# Antibody Fv variants against a Bacteroidales demethylase

The target was a demethylase from Bacteroidales, possibly a single domain of it.

Target sequence: MAKVYENKKGFKVIQATRGEMICALSEYGCVGICDSCGSSNCQDGFYIAVLNRWYCSDCFHKWYARAKRYASDEYVENKNFELYKAVLGIY

Starting Fv: VH: QVQLVQSGAEVKKPGASVKVSCKASGYTFEYFAIHWVRQAPGQGLEWMGRILPVYDDTKYAPRLQDRVTMTRDTSTSTVYMELSSLRSEDTAVYYCARLHVLRESYWGQGTTVTVSS VL: DVVMTQSPLSLPVTLGQPASISCKSSQSLLHSDVATLLNWFQQRPGQSPRRLIYEVSKLASGVPDRFSGSGSGTDFTLKISRVEAEDVGVYYCMQSLYYPYTFGQGTRLEIK

Structure prediction before any mutation:
């Protein structure tokens, strides 16, 4: 079950498996691969609203370690987050 | 409550066009695709296509691609399906449906289109 | 187009007994080795269809647990453990992997 991933940096993130992304989001252009490394073998991952990308767990944590939040990104991040929460069945 | 309410029954002659409306309520209209499925009398279900309103993105069944157009009006939360060059075999009940798997499926009540000489 | 073939097309069942409906696809419905996009719908007499099952075996919201789905690849089954009077109608499998989406021919379930 996809769920909001709470984090200390405050990014809008949804924890979702590759199967959950494909099942719910194939009509939205999801192709079932990590958008960072291109792997189709990762099962666990995270939708990152500020990037509008799904990363496998390894790529997510590498990105998260260096990531910084900027106020100018908040509008697009919130827009993507609300869309993907709704589509992934998160209320 | 999610509802999909369709326009009323139509009687058309061969060669005409029909435009069926489907008004959505009870959810964020833009976020979910609306599919169109038809059912000829005594027959099974045939998928015609779908529109995803947030992107104005359409996919049509290849058999109907040259005759079908799906549009949306976000301000009224309404989708439209227009089928042109009608033939007698287009006589059917036409359903709009929100078929997203992580939400309950919701179907309109159906719109009967009769094509006769 | 992916051809969906159901059997039987007519299924008379005694009230309270189990029912089983087969659906076969002309090609695998497995997406990316993780999700099989096979659905079951029910259409009661005079009503719009409703989804019973998605992803082979997952019950849609509000569907009683006497309904179950199984299968893999190209072979799928819908089961009703104890048929009730309200189960009368036509049942359709549908694949949602390839455009166009395609339905099976339907199985008419009746109480005998």
């Amino acid at each position: 079950m996809a769920k909001v991933y709470e984090n200390k940096k405050g990014f809008k993130v949804i924890q979702a498996t590759r199967g959950e992304m494909i099942c719910a989001l194939s009509e939205y252009g999801c192709v079932g691969i990590c958008d960072s490394c291109g792997s189709s073998n990762c099962q666990d991952g995270f939708y990152i609203a500020v990037l509008n990308r799904w990363y496998c767990s390894d790529c997510f944590h590498k990105w998260y370690a260096r990531a910084k939040r900027y106020a100018s990104d908040e509008y697009v991040e919130n827009k993507n987050f609300e869309l993907y929460k709704a589509v992934l069945g998160i209320y | 409550q999610v509802q999909l309410v369709q326009s009323g029954a139509e009687v058309k002659k061969p060669g005409a066009s029909v435009k069926v409306s489907c008004k959505a309520s009870g959810y964020t209209f833009e976020y979910f695709a609306i599919h169109w499925v038809r059912q000829a009398p005594g027959q099974g279900l045939e998928w015609m296509g779908r529109i995803l309103p947030v992107y104005d993105d359409t996919k049509y069944a290849p058999r109907l691609q040259d005759r079908v157009t799906m549009t949306r009006d976000t301000s009224t939360s309404t989708v439209y399906m227009e089928l042109s060059s009608l033939r007698s075999e287009d006589t059917a009940v036409y359903y709009c449906a929100r078929l997203h798997v992580l939400r309950e499926s919701y179907w309109g009540q159906g719109t009967t289109v009769t094509v006769s000489s | 187009d992916v051809v969906m073939t159901q059997s039987p097309l007519s299924l008379p069942v005694t009230l309270g007994q189990p029912a089983s409906i087969s659906c076969k696809s002309s090609q695998s419905l497995l997406h990316s080795d993780v999700a099989t996009l096979l659905n079951w719908f029910q259409q009661r007499p005079g009503q719009s269809p409703r989804r019973l099952i998605y992803e082979v075996s997952k019950l849609a919201s509000g569907v009683p647990d006497r309904f179950s789905g199984s299968g893999s690849g190209t072979d799928f089954t819908l089961k009703i453990s104890r048929v009730e009077a309200e189960d009368v109608g036509v049942y359709y499998c549908m694949q949602s992997l390839y455009y166009p989406y395609t339905f099976g021919q339907g199985t008419r379930l009746e109480i005998k």

All structures and binding outcomes described here were computational predictions, and none was measured.

## Round 1

The pair VH p.Leu102Pro / VL p.Leu37Phe (numbered sequentially along each chain) was superior to the starting design by the score and became the parent. In CDR-H3, VH Leu102 had rested against target Ala24 and Leu88, whereas the proline found no lasting partner. In CDR-L1, VL Leu37 had lacked a stable contact, but the larger phenylalanine reached target Ile22 and Ser26.

Elsewhere, VL Glu55 met target Cys23, and VH Arg103 lost its hydrogen bond to the backbone of target Ala86. The new aromatic packing may have outweighed the losses, but neither substitution could be credited alone.

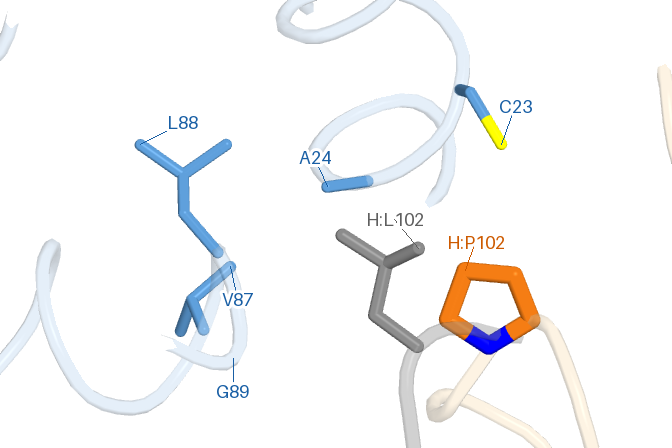
VH p.Leu102Pro is shown with the old side chain in gray, the new one in orange, and target Cys23, Ala24, Val87, Leu88 and Gly89 in blue. Throughout, dashed lines are the polar contacts of just the one model drawn; a bond that most other predictions lack is treated as absent in the text.

## Round 2

VL p.Ser32Ile left predicted binding about the same, and the parent was kept. This CDR-L1 position traded a backbone hydrogen bond with target Arg18 for packing against Arg18 and Ile22. Neighboring VL His31 lost its hold on target Ile22, while VH Arg103 recovered its bond to target Ala86. The gains and losses apparently cancelled.

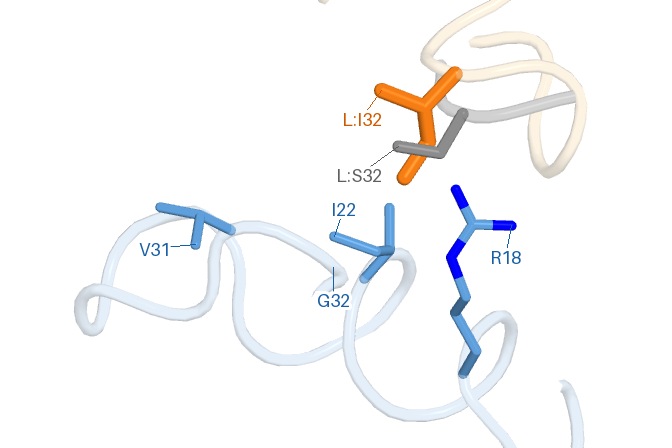
VL p.Ser32Ile is shown with target Arg18, Ile22, Val31 and Gly32.

## Round 3

VL p.Ser32Thr was level with the parent by the score and was not carried forward. Threonine, which retains a hydroxyl, preserved the backbone hydrogen bond to target Arg18 and added a second bond to that residue. Such bonds compete with water, which may be why the addition brought no clear benefit.

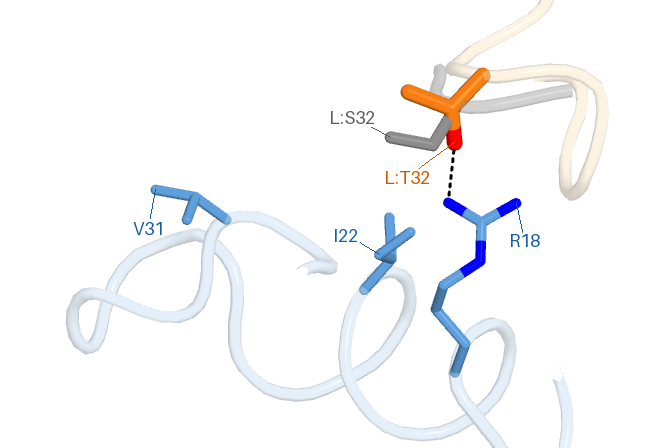
VL p.Ser32Thr is shown with target Arg18, Ile22 and Val31.

## Round 4

With VL p.Ala35Val, predicted binding was stronger, and the variant became the parent. The CDR-L1 alanine had only grazed target Ile22, whereas valine sat against Gly19, Ile22 and Cys23, along one face of a target helix. Its two extra methyl groups probably filled space that alanine had left open. The gain came despite two lost contacts, VL Val34 with target Gly19 and VL Glu55 with target Cys23.

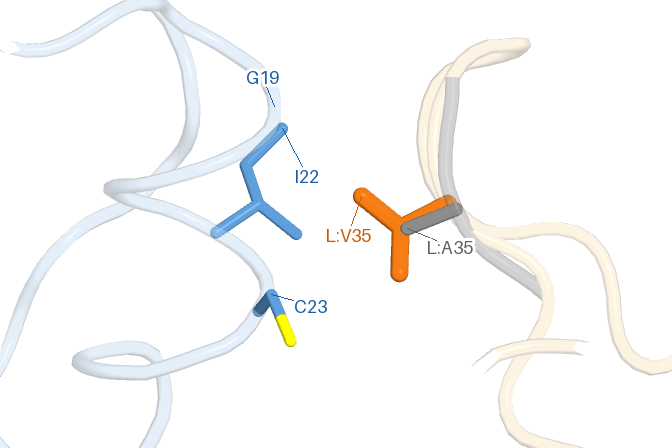
VL p.Ala35Val is shown with target Gly19, Ile22 and Cys23.

## Round 5

VL p.His31Tyr proved superior by the score and was carried into the parent. Histidine at this CDR-L1 position had leaned on target Ile22. Tyrosine kept that contact and extended to target Val31, both packing against it and hydrogen bonding to its backbone. A longer aromatic side chain with a polar tip seemed well matched to a greasy patch beside an accessible loop backbone. VL Ser32 also gained a hydrogen bond to target Arg18, and VL Val34 returned to target Gly19.

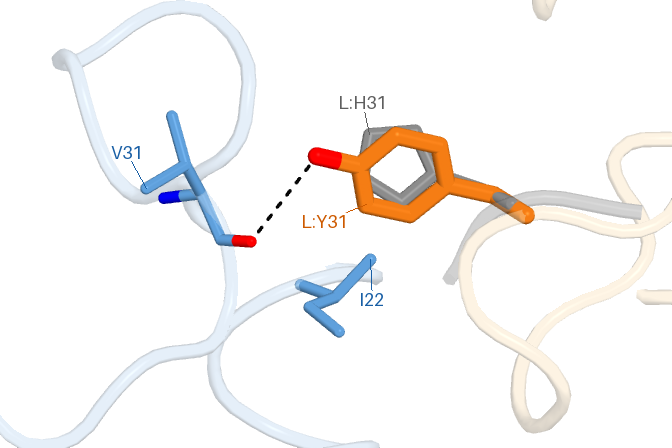
VL p.His31Tyr is shown with target Ile22 and Val31.

## Round 6

Combining VH p.Phe32Val / VL p.Val34Asp made predicted binding far weaker, so the parent stood. VH Phe32 in CDR-H1 had covered target Ala86 and Val87, and VL Val34 in CDR-L1 had lain against target Gly19. The variant could not be placed reliably on the target, leaving its contacts unknown. Removing the ring, putting a charge against the helix, or both could have been responsible.

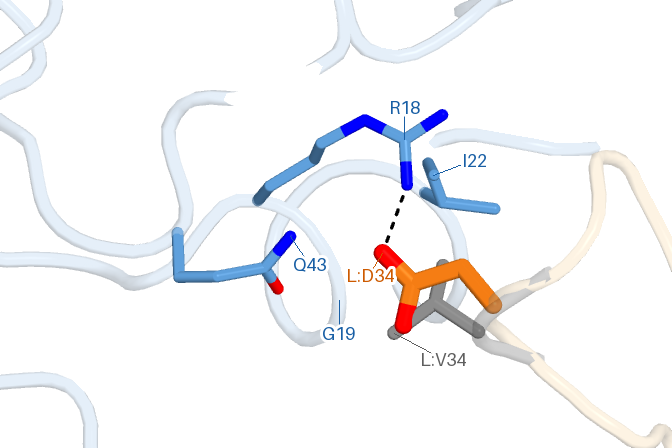
VL p.Val34Asp is shown with target Arg18, Gly19, Ile22 and Gln43.

## Round 7

VL p.Phe37Asn was inferior by the score and was dropped. The phenylalanine had packed against target Ile22, but the small, polar asparagine held no persistent contact. New packing and a hydrogen bond between VH Arg103 and target Tyr91 did not compensate. Since leucine had also failed to engage the target from here, the position probably needed reach as well as hydrophobicity.

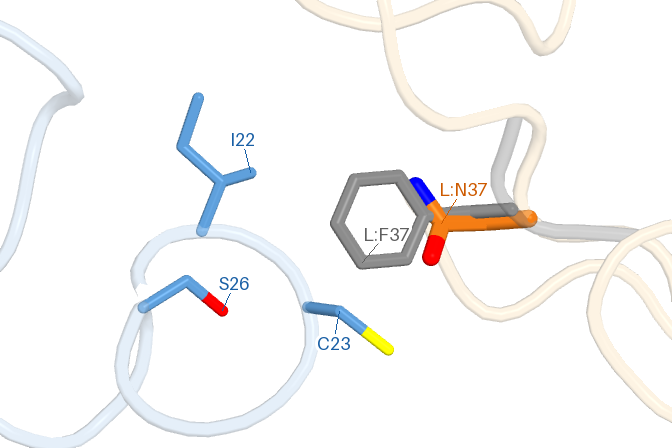
VL p.Phe37Asn is shown with target Ile22, Cys23 and Ser26.

## Round 8

VH p.Arg50Lys gave weaker predicted binding and was not retained. Lysine preserved the CDR-H2 salt bridge with target Glu27 and also packed against it, but VL Tyr99 in CDR-L3 lost its hydrogen bond to the same glutamate. Charge alone therefore seemed insufficient. Arginine's flat guanidinium group may have held the carboxylate where the tyrosine could reach it.

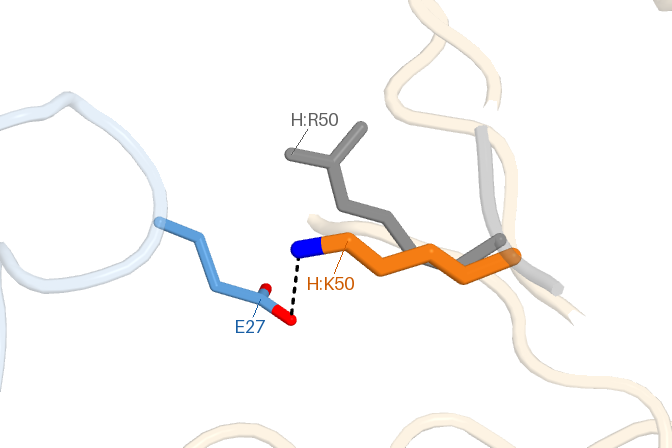
VH p.Arg50Lys is shown with target Glu27.

## Round 9

For VH p.His35Tyr / VH p.Val101Tyr, predicted binding was essentially unchanged, and the parent remained. In CDR-H1, VH Tyr35 turned a marginal contact with target Glu27 into a hydrogen bond. In CDR-H3, VH Tyr101 settled against target Cys23 and Ala24, which valine had only brushed. VH His100 also gained a bond to the backbone of target Ala24. The contacts did not explain why these additions brought no advantage.

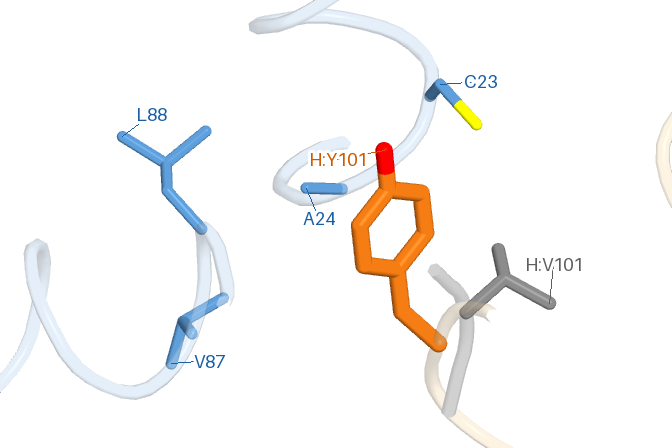
VH p.Val101Tyr is shown with target Cys23, Ala24, Val87 and Leu88.

## Round 10

VL p.Tyr101Phe came out inferior by the score and was set aside. The CDR-L3 tyrosine had just skimmed target Glu27, and without the hydroxyl no stable contact remained. VL Val35 lost target Cys23, although VH Val54 gained target Tyr28 and VL Phe37 gained target Ser26. The hydroxyl may have supported the polar surroundings of the glutamate, but so faint a contact offered only a partial explanation.

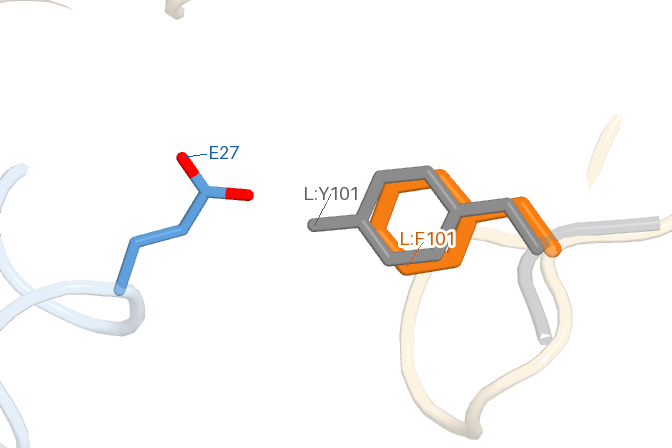
VL p.Tyr101Phe is shown with target Glu27.

## Round 11

After VL p.Val35His, predicted binding was weaker, so valine stayed. Histidine still touched target Ile22 and Cys23 but no longer Gly19. A helical glycine leaves a shallow hollow, which the wider, more polar imidazole presumably fitted less well than valine's compact branch.

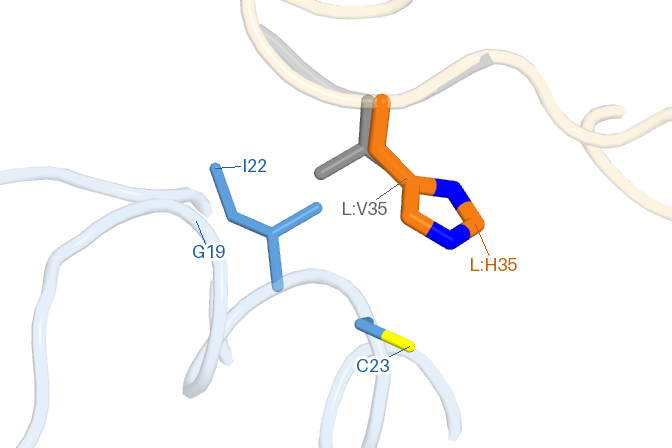
VL p.Val35His is shown with target Gly19, Ile22 and Cys23.

## Round 12

VL p.Val35Glu was inferior to the parent by the score and was discarded. Glutamate kept target Gly19 and Ile22 but gave up Cys23, and VL Val34 slipped off target Gly19. Desolvating a carboxylate against this largely nonpolar surface was probably costly. Taken with alanine and histidine, this suggested a site suited to a hydrophobic side chain of modest size.

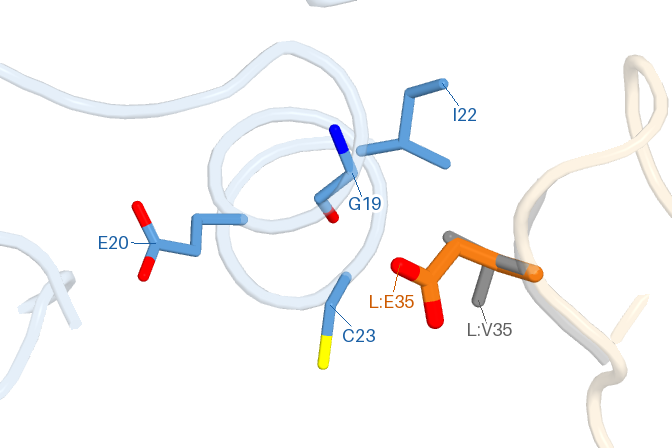
VL p.Val35Glu is shown with target Gly19, Glu20, Ile22 and Cys23.

## Round 13

The pair VH p.Ala33Ser / VH p.Tyr55Ile was far inferior by the score, leaving the parent in place. VH Ala33 in CDR-H1 had sat at the fringe of target Glu27 and Tyr28, while VH Tyr55 in CDR-H2 had packed against that target tyrosine. No trustworthy binding geometry emerged for the variant. Lost aromatic packing and a poorly accommodated hydroxyl were both plausible causes, and they could not be separated.

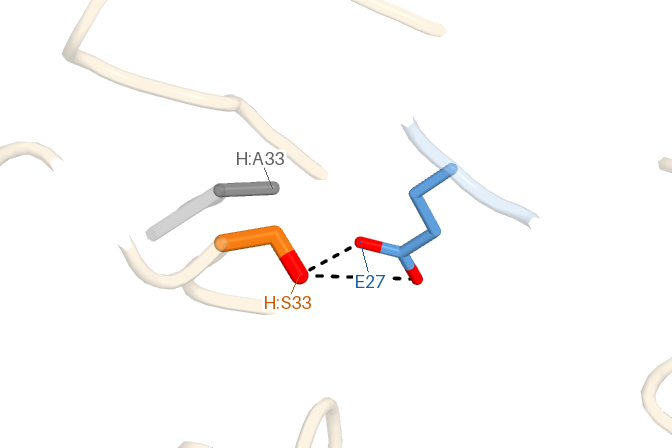
VH p.Ala33Ser is shown with target Glu27.

## Round 14

With VH p.Leu52Asp / VL p.Phe37Leu, predicted binding was much weaker, and neither substitution was kept. In the parent, VH Leu52 in CDR-H2 had contacted target Tyr28, and VL Phe37 had contacted target Ile22. The variant's placement was too uncertain to assign contacts. A charge beside the tyrosine ring and a shorter side chain beside the isoleucine may have undermined two hydrophobic patches at once.

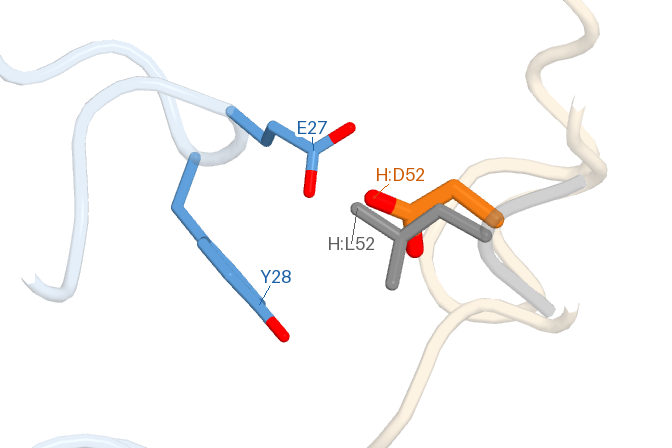
VH p.Leu52Asp is shown with target Glu27 and Tyr28, with the variant superimposed on the parent's pose.

## Round 15

VH p.Phe32Val / VL p.Tyr31Glu was far inferior by the score and did not replace the parent. It removed the VH ring that had covered target Ala86 and Val87, along with the VL tyrosine that had engaged target Ile22 and Val31. The modelled complex was again too doubtful to interpret. VH p.Phe32Val had now featured in two large losses, which made it suspect, but it was never tested alone.

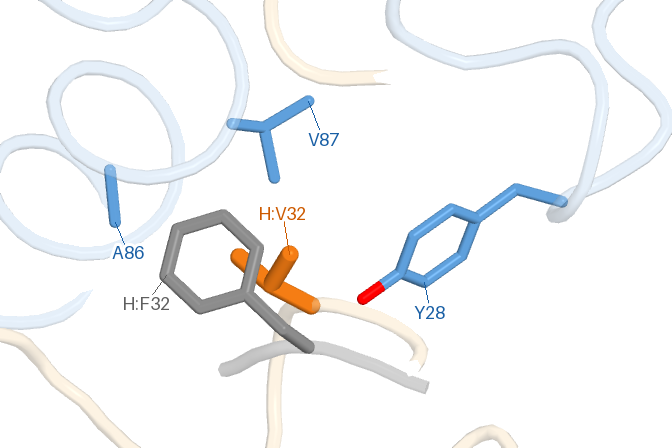
VH p.Phe32Val is shown with target Tyr28, Ala86 and Val87.

## The final design and what the target favored

The best design was the parent established in round 5, carrying VH p.Leu102Pro / VL p.His31Tyr / VL p.Ala35Val / VL p.Leu37Phe. Its predicted binding was far stronger than that of the starting Fv, and its interface was modelled with moderate confidence.

Final Fv: VH: QVQLVQSGAEVKKPGASVKVSCKASGYTFEYFAIHWVRQAPGQGLEWMGRILPVYDDTKYAPRLQDRVTMTRDTSTSTVYMELSSLRSEDTAVYYCARLHVPRESYWGQGTTVTVSS VL: DVVMTQSPLSLPVTLGQPASISCKSSQSLLYSDVVTFLNWFQQRPGQSPRRLIYEVSKLASGVPDRFSGSGSGTDFTLKISRVEAEDVGVYYCMQSLYYPYTFGQGTRLEIK

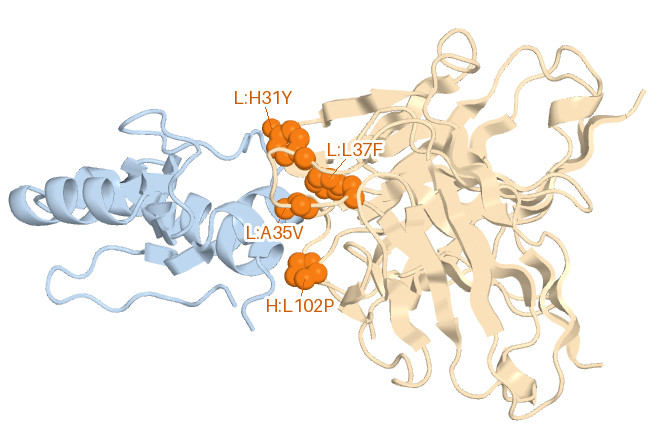
The whole final complex is shown with the target in pale blue, the binder in pale orange, and side chains that differ from the start as orange spheres.

The predictions favored hydrophobic coverage of the target helix around Ile22 by CDR-L1. That meant a tyrosine at VL 31 reaching the backbone of target Val31, a compact valine at VL 35, and a phenylalanine at VL 37. Around target Glu27, which accepted a hydrogen bond from VL Tyr99, they preferred arginine to lysine at VH 50 and tyrosine to phenylalanine at VL 101.

The rest of the modelled interface lay mainly with VH Leu52 and Tyr55 against target Tyr28, and VH Tyr31, Phe32, His100 and Arg103 around target Ala86 and Val87. Keeping large nonpolar or aromatic side chains at VH 32, 52 and 55 was favored, although that evidence came only from paired substitutions.

Extra contacts at VL 32, or at VH 35 and 101 together, brought no clear predicted gain. The predictions argued against polar or charged replacements at VL 35, against a small polar residue at VL 37 and, less certainly, against acidic residues at VL 31, VL 34 and VH 52.